Biochemist: The target is a WG repeat-containing protein from Erysipelotrichia: MQIVECFGKNVFVGKQMVGYIDREGIFINRKKFADITPEGVISRDNIEVGYVDEDGYIIVRDIEVGYIDTDNNFVFYPGNDF

The starting antibody Fv, numbered sequentially along each chain, is: VH: EVQLVESGGGLIQPGGSLRLSCAASGLTISKKVMSWVRQAPGKGLEWVSVIIGEDQSYYADSVKGRFTISRDNSKNTLYLQMNSLRAEDTAVYYCARLRPPRASWGQGTLVTVSS VL: DIQMTQSPSSLSASVGDRVTITCQASQDISDYLNWYQQKPGKAPKLLIYDATSLQTGVPSRFSGSGSGTDFTFTISSLQPEDIATYYCQQEYYYPATFGQGTRLEIK

The predicted pose of the binder on its target:
Amino acid sequence: MQIVECFGKNVFVGKQMVGYIDREGIFINRKKFADITPEGVISRDNIEVGYVDEDGYIIVRDIEVGYIDTDNNFVFYPGNDF
Amino acid sequence: EVQLVESGGGLIQPGGSLRLSCAASGLTISKKVMSWVRQAPGKGLEWVSVIIGEDQSYYADSVKGRFTISRDNSKNTLYLQMNSLRAEDTAVYYCARLRPPRASWGQGTLVTVSS
Amino acid sequence: DIQMTQSPSSLSASVGDRVTITCQASQDISDYLNWYQQKPGKAPKLLIYDATSLQTGVPSRFSGSGSGTDFTFTISSLQPEDIATYYCQQEYYYPATFGQGTRLEIK
């Protein structure tokens, strides 16, 4: 399908850098938020909770919560409890 | 590349009902944040409604209980069901994605509520 | 609901002038404020998002600043094609309210 090249990239809420992504997961405020696969599947405790869709949006628990920017960083909208 | 095309506007008497449609292309609207915004003739922009996820929706107080936002994912189409219409609902209604940086607006459809 | 108060409501300026429009939110909205341009008979067009970020394809004479409750939109050198109504809009809370608009004319 698609490959999400996000390892080594950052996590933002709006313009504020709040975390990073590596092979061990997506980290927000120094705490692991989730795992992510190269295909963009997002999981917590081995259960799929979200994904990066074909349009480059981040869907968590069936809600659009953000997007992948042009540098492949994850950008989350404000007001989400992640 | 995202295109939003509204339809279903027209002239209706007070108390009547209309359903507006917004056909989307260049974006799959399932689970996406989608909004309706209206503009009365000669007036400013007024946020009307948003749908989030499958069934979460929010409404401006002026339309709450009378308007219902919904979508049909198989047709990639957003709807606004408008009931108990009043003269003050007269406006151009825009279908919109308001979330930056990829905000997109349709060209609008006119609803006129007049006896 | 968050009230968004724009100033001024209307403005007349000459080509080449620096134009400033302000927007005040009734509560802290961080930097989640957008600026739109709307020309007569057209849908609004996003110019600035997240207070300061210039939308792709928007001329560099447009800029935004501020955070929290007080925001400013600036046209550094007014051009004839900038005749429009300008709106601020917050996206921190629902409903995602708009300011009342500022009508800008050349003269």
């Amino acid at each position: 399908m698609q490959i999400v090249e996000c390892f080594g990239k950052n996590v933002f809420v709006g313009k504020q850098m709040v975390g990073y992504i590596d092979r061990e997961g997506i980290f927000i405020n120094r705490k692991k938020f989730a795992d992510i696969t190269p295909e963009g599947v997002i999981s917590r405790d081995n259960i799929e909770v979200g994904y990066v869709d074909e349009d480059g949006y981040i869907i968590v628990r069936d809600i659009e919560v953000g997007y992948i920017d042009t540098d492949n960083n994850f950008v989350f909208y404000p007001g989400n409890d992640f | 590349e995202v295109q939003l095309v509204e339809s279903g506007g027209g002239l209706i008497q007070p108390g009547g009902s209309l359903r507006l449609s917004c056909a989307a292309s260049g974006l799959t609207i399932s689970k996406k944040v989608m909004s309706w915004v209206r503009q009365a003739p000669g007036k400013g922009l007024e946020w009307v409604s948003v749908i989030i996820g499958e069934d979460q929706s929010y409404y401006a107080d002026s339309v709450k209980g009378r308007f219902t936002i919904s979508r049909d994912n198989s047709k990639n189409t957003l709807y606004l069901q408008m009931n108990s219409l009043r003269a003050e609902d007269t406006a151009v209604y825009y279908c919109a994605r308001l979330r930056p940086p990829r905000a997109s607006w349709g060209q609008g459809t006119l609803v006129t509520v007049s006896s | 609901d968050i009230q968004m108060t724009q100033s001024p409501s209307s403005l007349s300026a000459s080509v080449g002038d620096r134009v400033t429009i302000t927007c005040q939110a009734s509560q802290d909205i961080s930097d989640y404020l957008n600026w739109y341009q709307q020309k007569p008979g057209k849908a609004p067009k996003l110019l600035i998002y997240d207070a300061t970020s210039l939308q792709t394809g928007v001329p560099s004479r447009f800029s935004g600043s501020g955070s929290g409750t007080d925001f400013t939109f600036t046209i550094s050198s007014l051009q004839p094609e900038d005749i429009a109504t300008y709106y601020c809009q917050q996206e921190y809370y629902y409903p995602a309210t708009f300011g009342q608009g500022t009508r800008l004319e050349i003269k």

Structural biologist: The structures are modeled, so every effect on binding is a prediction rather than a measurement.

Biochemist: Does heavy T28H+R99V strengthen the hold on the target?

Structural biologist: No, predicted binding gets weaker. Heavy Thr28 in CDR-H1 hydrogen-bonds to target Glu54 and, through the backbone, Asp55, while heavy Arg99 in CDR-H3 rests against target Tyr77. The variant has no reliable pose, so I can't say which replacement is responsible.

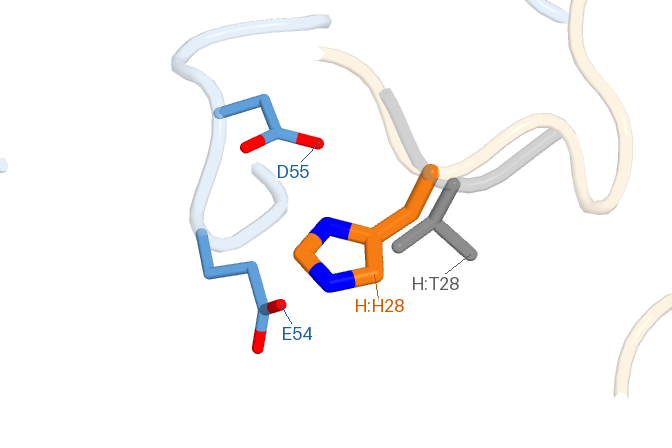
Heavy T28H beside target Glu54 and Asp55, with the old side chain gray, the new one orange and the target's residues blue. In every panel, a dashed line is a polar contact in that particular model; the text follows the consensus of the predictions, so the two can differ.

Biochemist: Is heavy K32N+R97P+R99N likely to make the antibody stickier?

Structural biologist: No, it is predicted to be far less sticky. Heavy Lys32 forms salt bridges with target Asp53 and Asp55, and heavy Arg97 with target Glu64. The variant's placement is uncertain, but stripping positive charge from this acidic surface is a plausible cause.

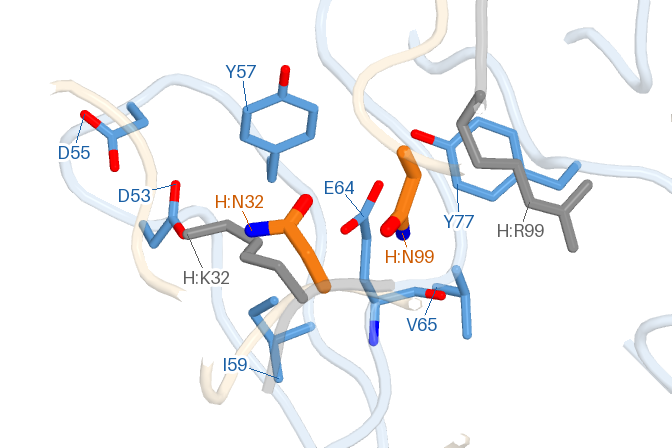
Heavy K32N and R99N laid onto the earlier pose, near target Asp53, Asp55, Glu64 and Tyr77.

Biochemist: Does light T52D+E91H render it less effective at binding?

Structural biologist: No, the prediction is more effective, and this becomes the current lead. At light position 52 in CDR-L2, a hydrogen bond to target Lys15 becomes a salt bridge. Light His91 just grazes target Pro78, where glutamate had no lasting contact. The charge pairing may help, though neither replacement is isolated.

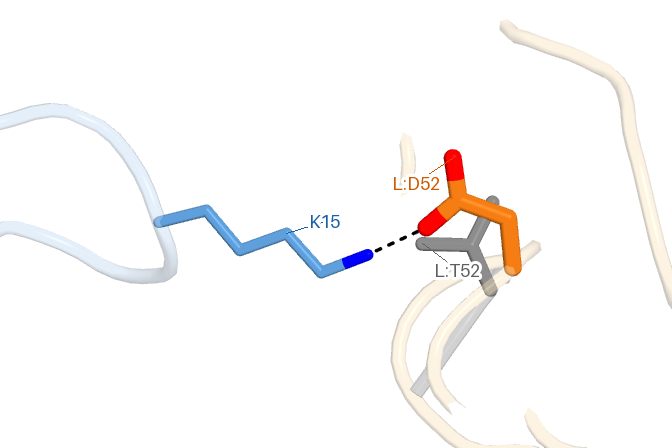
Light T52D beside target Lys15.

Biochemist: Hypothetically, would heavy V33A+light D52T make binding worse or better?

Structural biologist: Worse, by prediction. Heavy Ala33 keeps valine's backbone hydrogen bond to target Glu64, but light Thr52 scarcely reaches target Lys15, giving up the salt bridge. Heavy Arg102 also loses a hydrogen bond to the backbone of target Ile68.

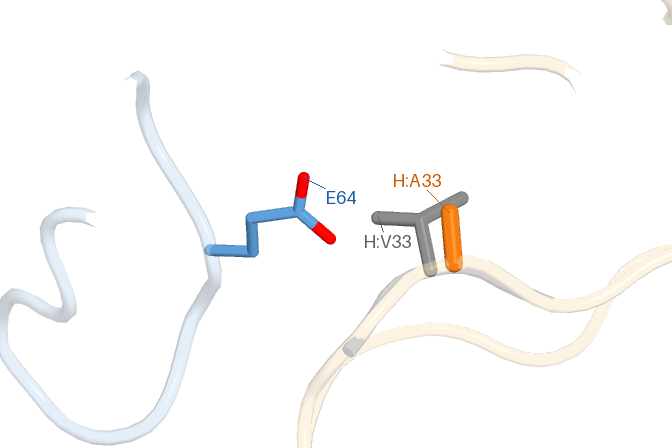
Heavy V33A beside target Glu64.

Biochemist: Does heavy R99K confer improved recognition?

Structural biologist: No, predicted recognition is essentially unaffected, so the current lead stays. Lysine lies against target Tyr77 as arginine does, suggesting either long, basic side chain serves. Heavy Arg102 again loses its bond to target Ile68, apparently at little cost.

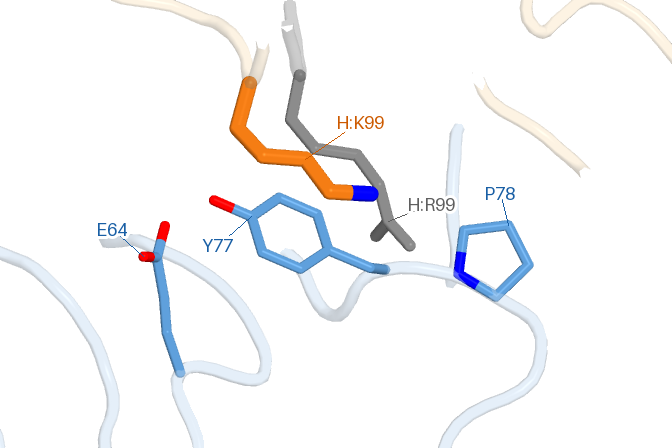
Heavy R99K near target Glu64, Tyr77 and Pro78.

Biochemist: Does heavy E54R+R97H+light D52N tighten the grip?

Structural biologist: No, modeled binding weakens. Heavy Arg54 in CDR-H2 gains a salt bridge with target Asp62, which glutamate only brushed. But the salt bridges from heavy position 97 to target Glu64 and from light position 52 to target Lys15 both become hydrogen bonds. Heavy Leu27 also leaves target Tyr57. Together, these losses may outweigh the gain.

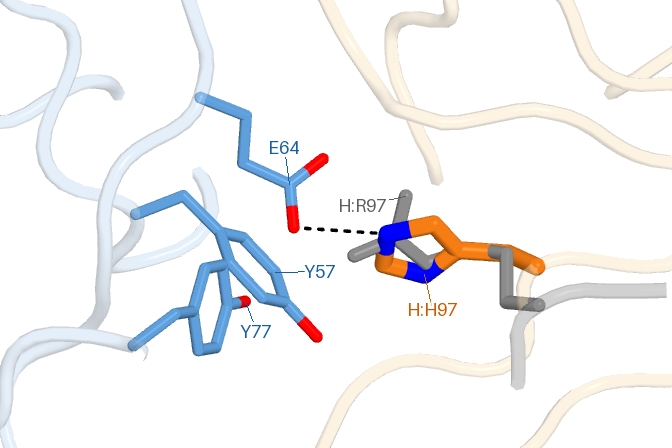
Heavy R97H near target Tyr57, Glu64 and Tyr77.

Biochemist: Is heavy T28P+light Y32W+Y92M likely to be stickier?

Structural biologist: No, likely about unchanged in the prediction. Light Trp32 in CDR-L1 extends tyrosine's contact with target Gly14 and Pro78 to Val13 and Tyr77, and light Met92 keeps the packing against Pro78. Meanwhile, heavy Pro28 drops threonine's hydrogen bonds, and heavy Lys32 loses its bridge to target Asp55. Gains and losses may cancel.

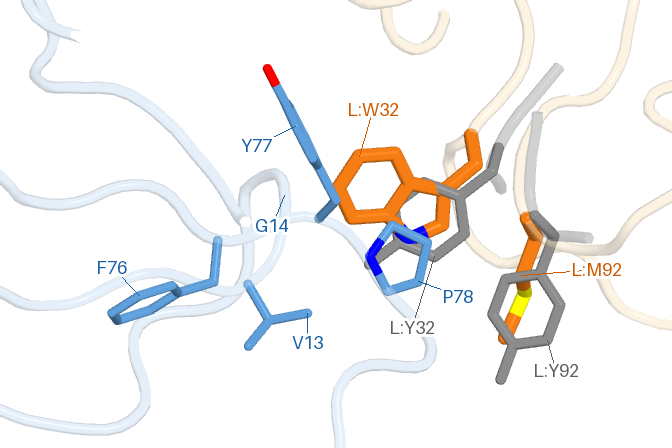
Light Y32W and Y92M near target Val13, Gly14, Tyr77 and Pro78.

Biochemist: Does heavy K32R make it a less effective binder?

Structural biologist: Yes, far less effective in the model, with no dependable pose. Heavy Lys32 reaches target Asp53 and Asp55 while nestling against Tyr57, Ile59 and Glu64. Arginine keeps the charge, so I infer that its broader tip fits this spot poorly.

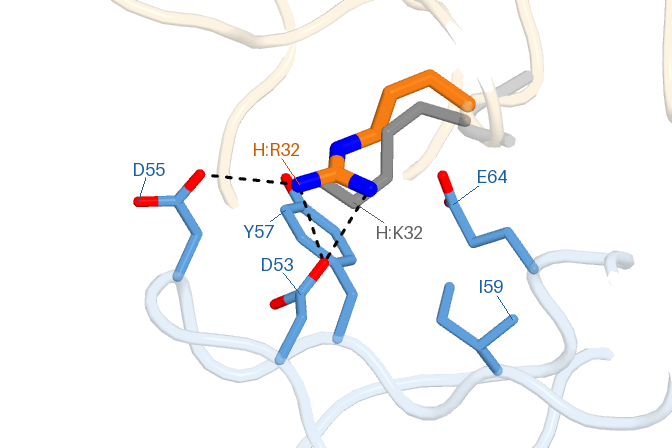
Heavy K32R among target Asp53, Asp55, Tyr57, Ile59 and Glu64.

Biochemist: Would light D31R+S53Y make binding worse or better?

Structural biologist: Much worse, as computed. Light Asp31 sits at the edge of target Lys15, and light Ser53 hydrogen-bonds to it. Arginine could repel that lysine and tyrosine could crowd it, but the variant's pose is too uncertain to tell.

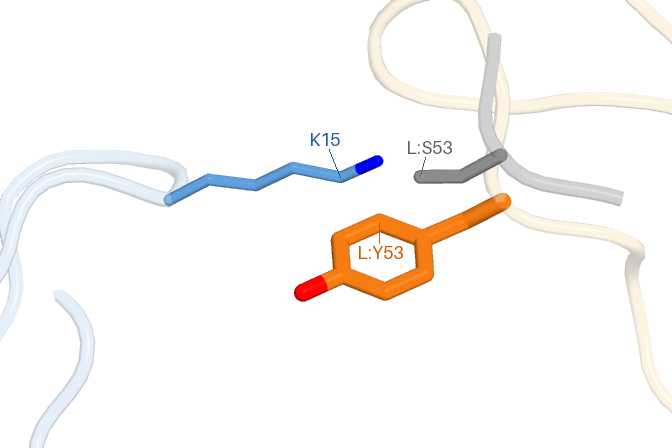
Light S53Y beside target Lys15.

Biochemist: Does heavy R99V+light D50Y improve recognition?

Structural biologist: No, predicted recognition worsens. Heavy Val99 still meets target Tyr77. Light Tyr50 leans on target Gly14 and Lys15 but loses aspartate's backbone hydrogen bond to Lys15, and heavy Arg102 loses its bond to the backbone of target Asp55. Both variants with Val99 fall behind, although neither tests it alone.

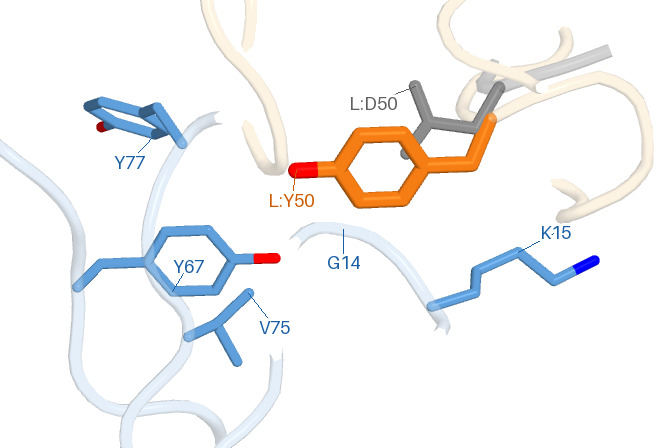
Light D50Y near target Gly14, Lys15, Tyr67 and Tyr77.

Biochemist: Does light Y32S strengthen the hold?

Structural biologist: Yes, predicted binding strengthens greatly, making this the current lead. Tyrosine presses on target Gly14 and Pro78, whereas serine only skims Pro78. Heavy Lys31 and Lys32 also lose contacts with target Glu64, so the contacts don't explain the gain. A small residue might let the loops settle more comfortably, though tryptophan was tolerated alongside other replacements.

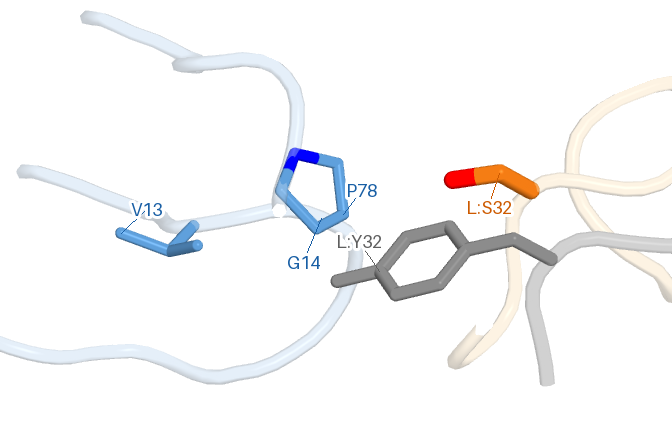
Light Y32S near target Val13, Gly14 and Pro78.

Biochemist: Is heavy K31F+G53V likely to add stickiness?

Structural biologist: No, the model makes it far less sticky. Heavy Phe31 keeps lysine's packing against target Ile59 and Asp62 and gains a backbone hydrogen bond with Glu64, but cannot form the salt bridge to Asp62. Heavy Val53, like glycine, hardly contacts the target. I suspect the lost charge, though valine could also strain CDR-H2.

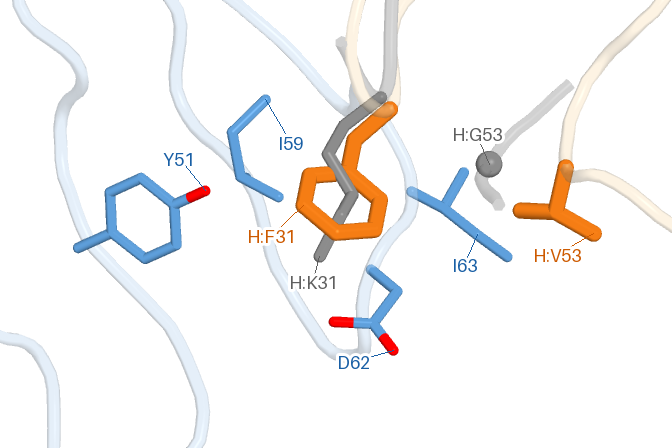
Heavy K31F and G53V near target Tyr51, Ile59, Asp62 and Ile63.

Biochemist: Does heavy G53Y+light S53T render binding less effective?

Structural biologist: Yes, less effective by prediction. Light Thr53 preserves serine's hydrogen bond to target Lys15. Heavy Tyr53 only brushes target Asp62, and glycine's faint contact with Ile63 disappears. The contacts give no clear cause, but this loop may prefer glycine's flexibility.

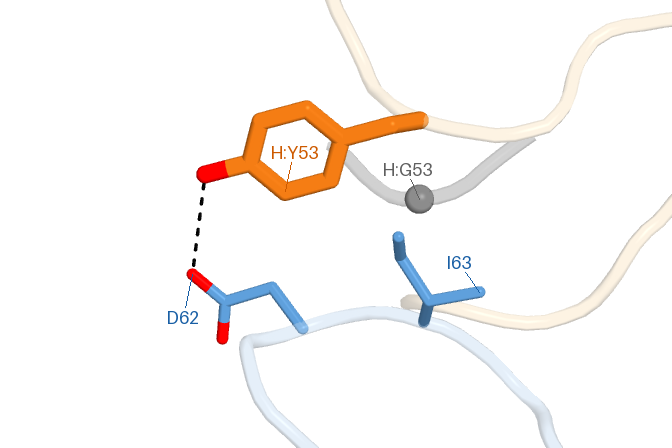
Heavy G53Y near target Asp62 and Ile63.

Biochemist: Hypothetically, is heavy P100R worse or better?

Structural biologist: It is predicted to be worse. Heavy Pro100 rests on target Tyr77, while arginine packs against Tyr67 and makes a backbone hydrogen bond with Tyr77. Those contacts look reasonable, so perhaps proline matters by holding CDR-H3 in shape.

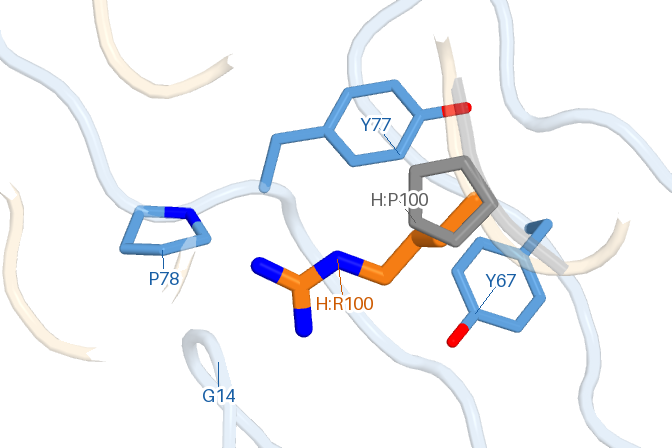
Heavy P100R near target Gly14, Tyr67, Tyr77 and Pro78.

Biochemist: Does heavy R99K+light Y92F confer improved recognition?

Structural biologist: Yes, predicted recognition improves, and the pair joins the current lead. Heavy Lys99 retains target Tyr77, and light Phe92 in CDR-L3 covers target Pro78 and Gly79 as tyrosine does. Heavy Pro100 gains packing on target Tyr67 and a backbone hydrogen bond with Tyr77, while heavy Pro101 gains target Tyr57. R99K alone was neutral, hinting at the more hydrophobic phenylalanine, but that was on a different lead.

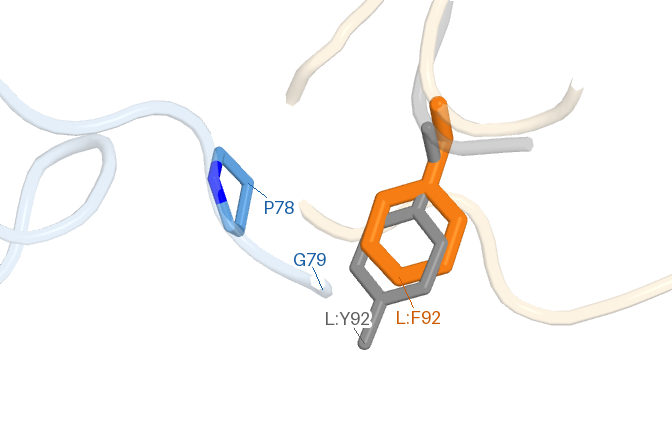
Light Y92F beside target Pro78 and Gly79.

Biochemist: Does heavy V33I+light D52N+P95E strengthen the hold?

Structural biologist: Yes, modeled binding strengthens, and all three are kept. Heavy Ile33 maintains valine's backbone hydrogen bond and packing with target Glu64. Light Asn52 trades the salt bridge to target Lys15 for a hydrogen bond, so that bridge appears dispensable. Light position 95 has no lasting target contact either way, and heavy Pro100 loses its bond to target Tyr77. The contacts leave this gain unexplained.

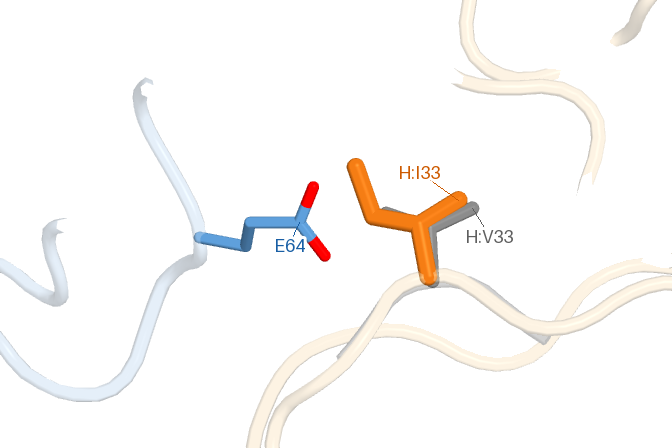
Heavy V33I beside target Glu64.

Biochemist: Which design is best overall?

Structural biologist: That last variant, carrying heavy V33I+R99K and light Y32S+T52N+E91H+Y92F+P95E. It has a confidently modeled interface and is predicted to bind far better than the start: VH: EVQLVESGGGLIQPGGSLRLSCAASGLTISKKIMSWVRQAPGKGLEWVSVIIGEDQSYYADSVKGRFTISRDNSKNTLYLQMNSLRAEDTAVYYCARLKPPRASWGQGTLVTVSS VL: DIQMTQSPSSLSASVGDRVTITCQASQDISDSLNWYQQKPGKAPKLLIYDANSLQTGVPSRFSGSGSGTDFTFTISSLQPEDIATYYCQQHFYYEATFGQGTRLEIK

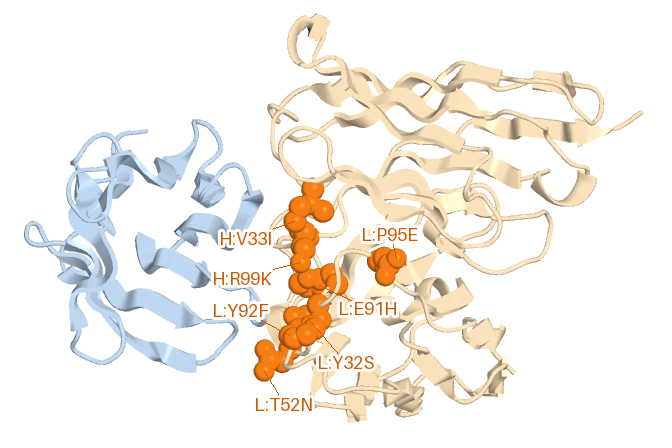
The final complex, with the target pale blue, the antibody pale orange and side chains that differ from the start as orange spheres.

Biochemist: What does this target want from a binder?

Structural biologist: The predictions favor positive charge facing its acidic residues: heavy Lys31 at target Asp62, heavy Lys32 at Asp53 and Asp55, and heavy Arg97 at Glu64. They favor heavy Lys99, Pro100 and Pro101 against the target's Tyr57, Tyr67 and Tyr77, with valine or isoleucine at heavy position 33. On the light chain, they favor small polar or acidic residues around target Lys15, Phe92 over target Pro78 and Gly79 and, most clearly, serine at position 32.

They argue against arginine at heavy positions 32 and 100. More tentatively, since these come in combinations, they disfavor removing the heavy chain's salt bridges, enlarging heavy Gly53, and putting bulky or basic residues beside target Lys15.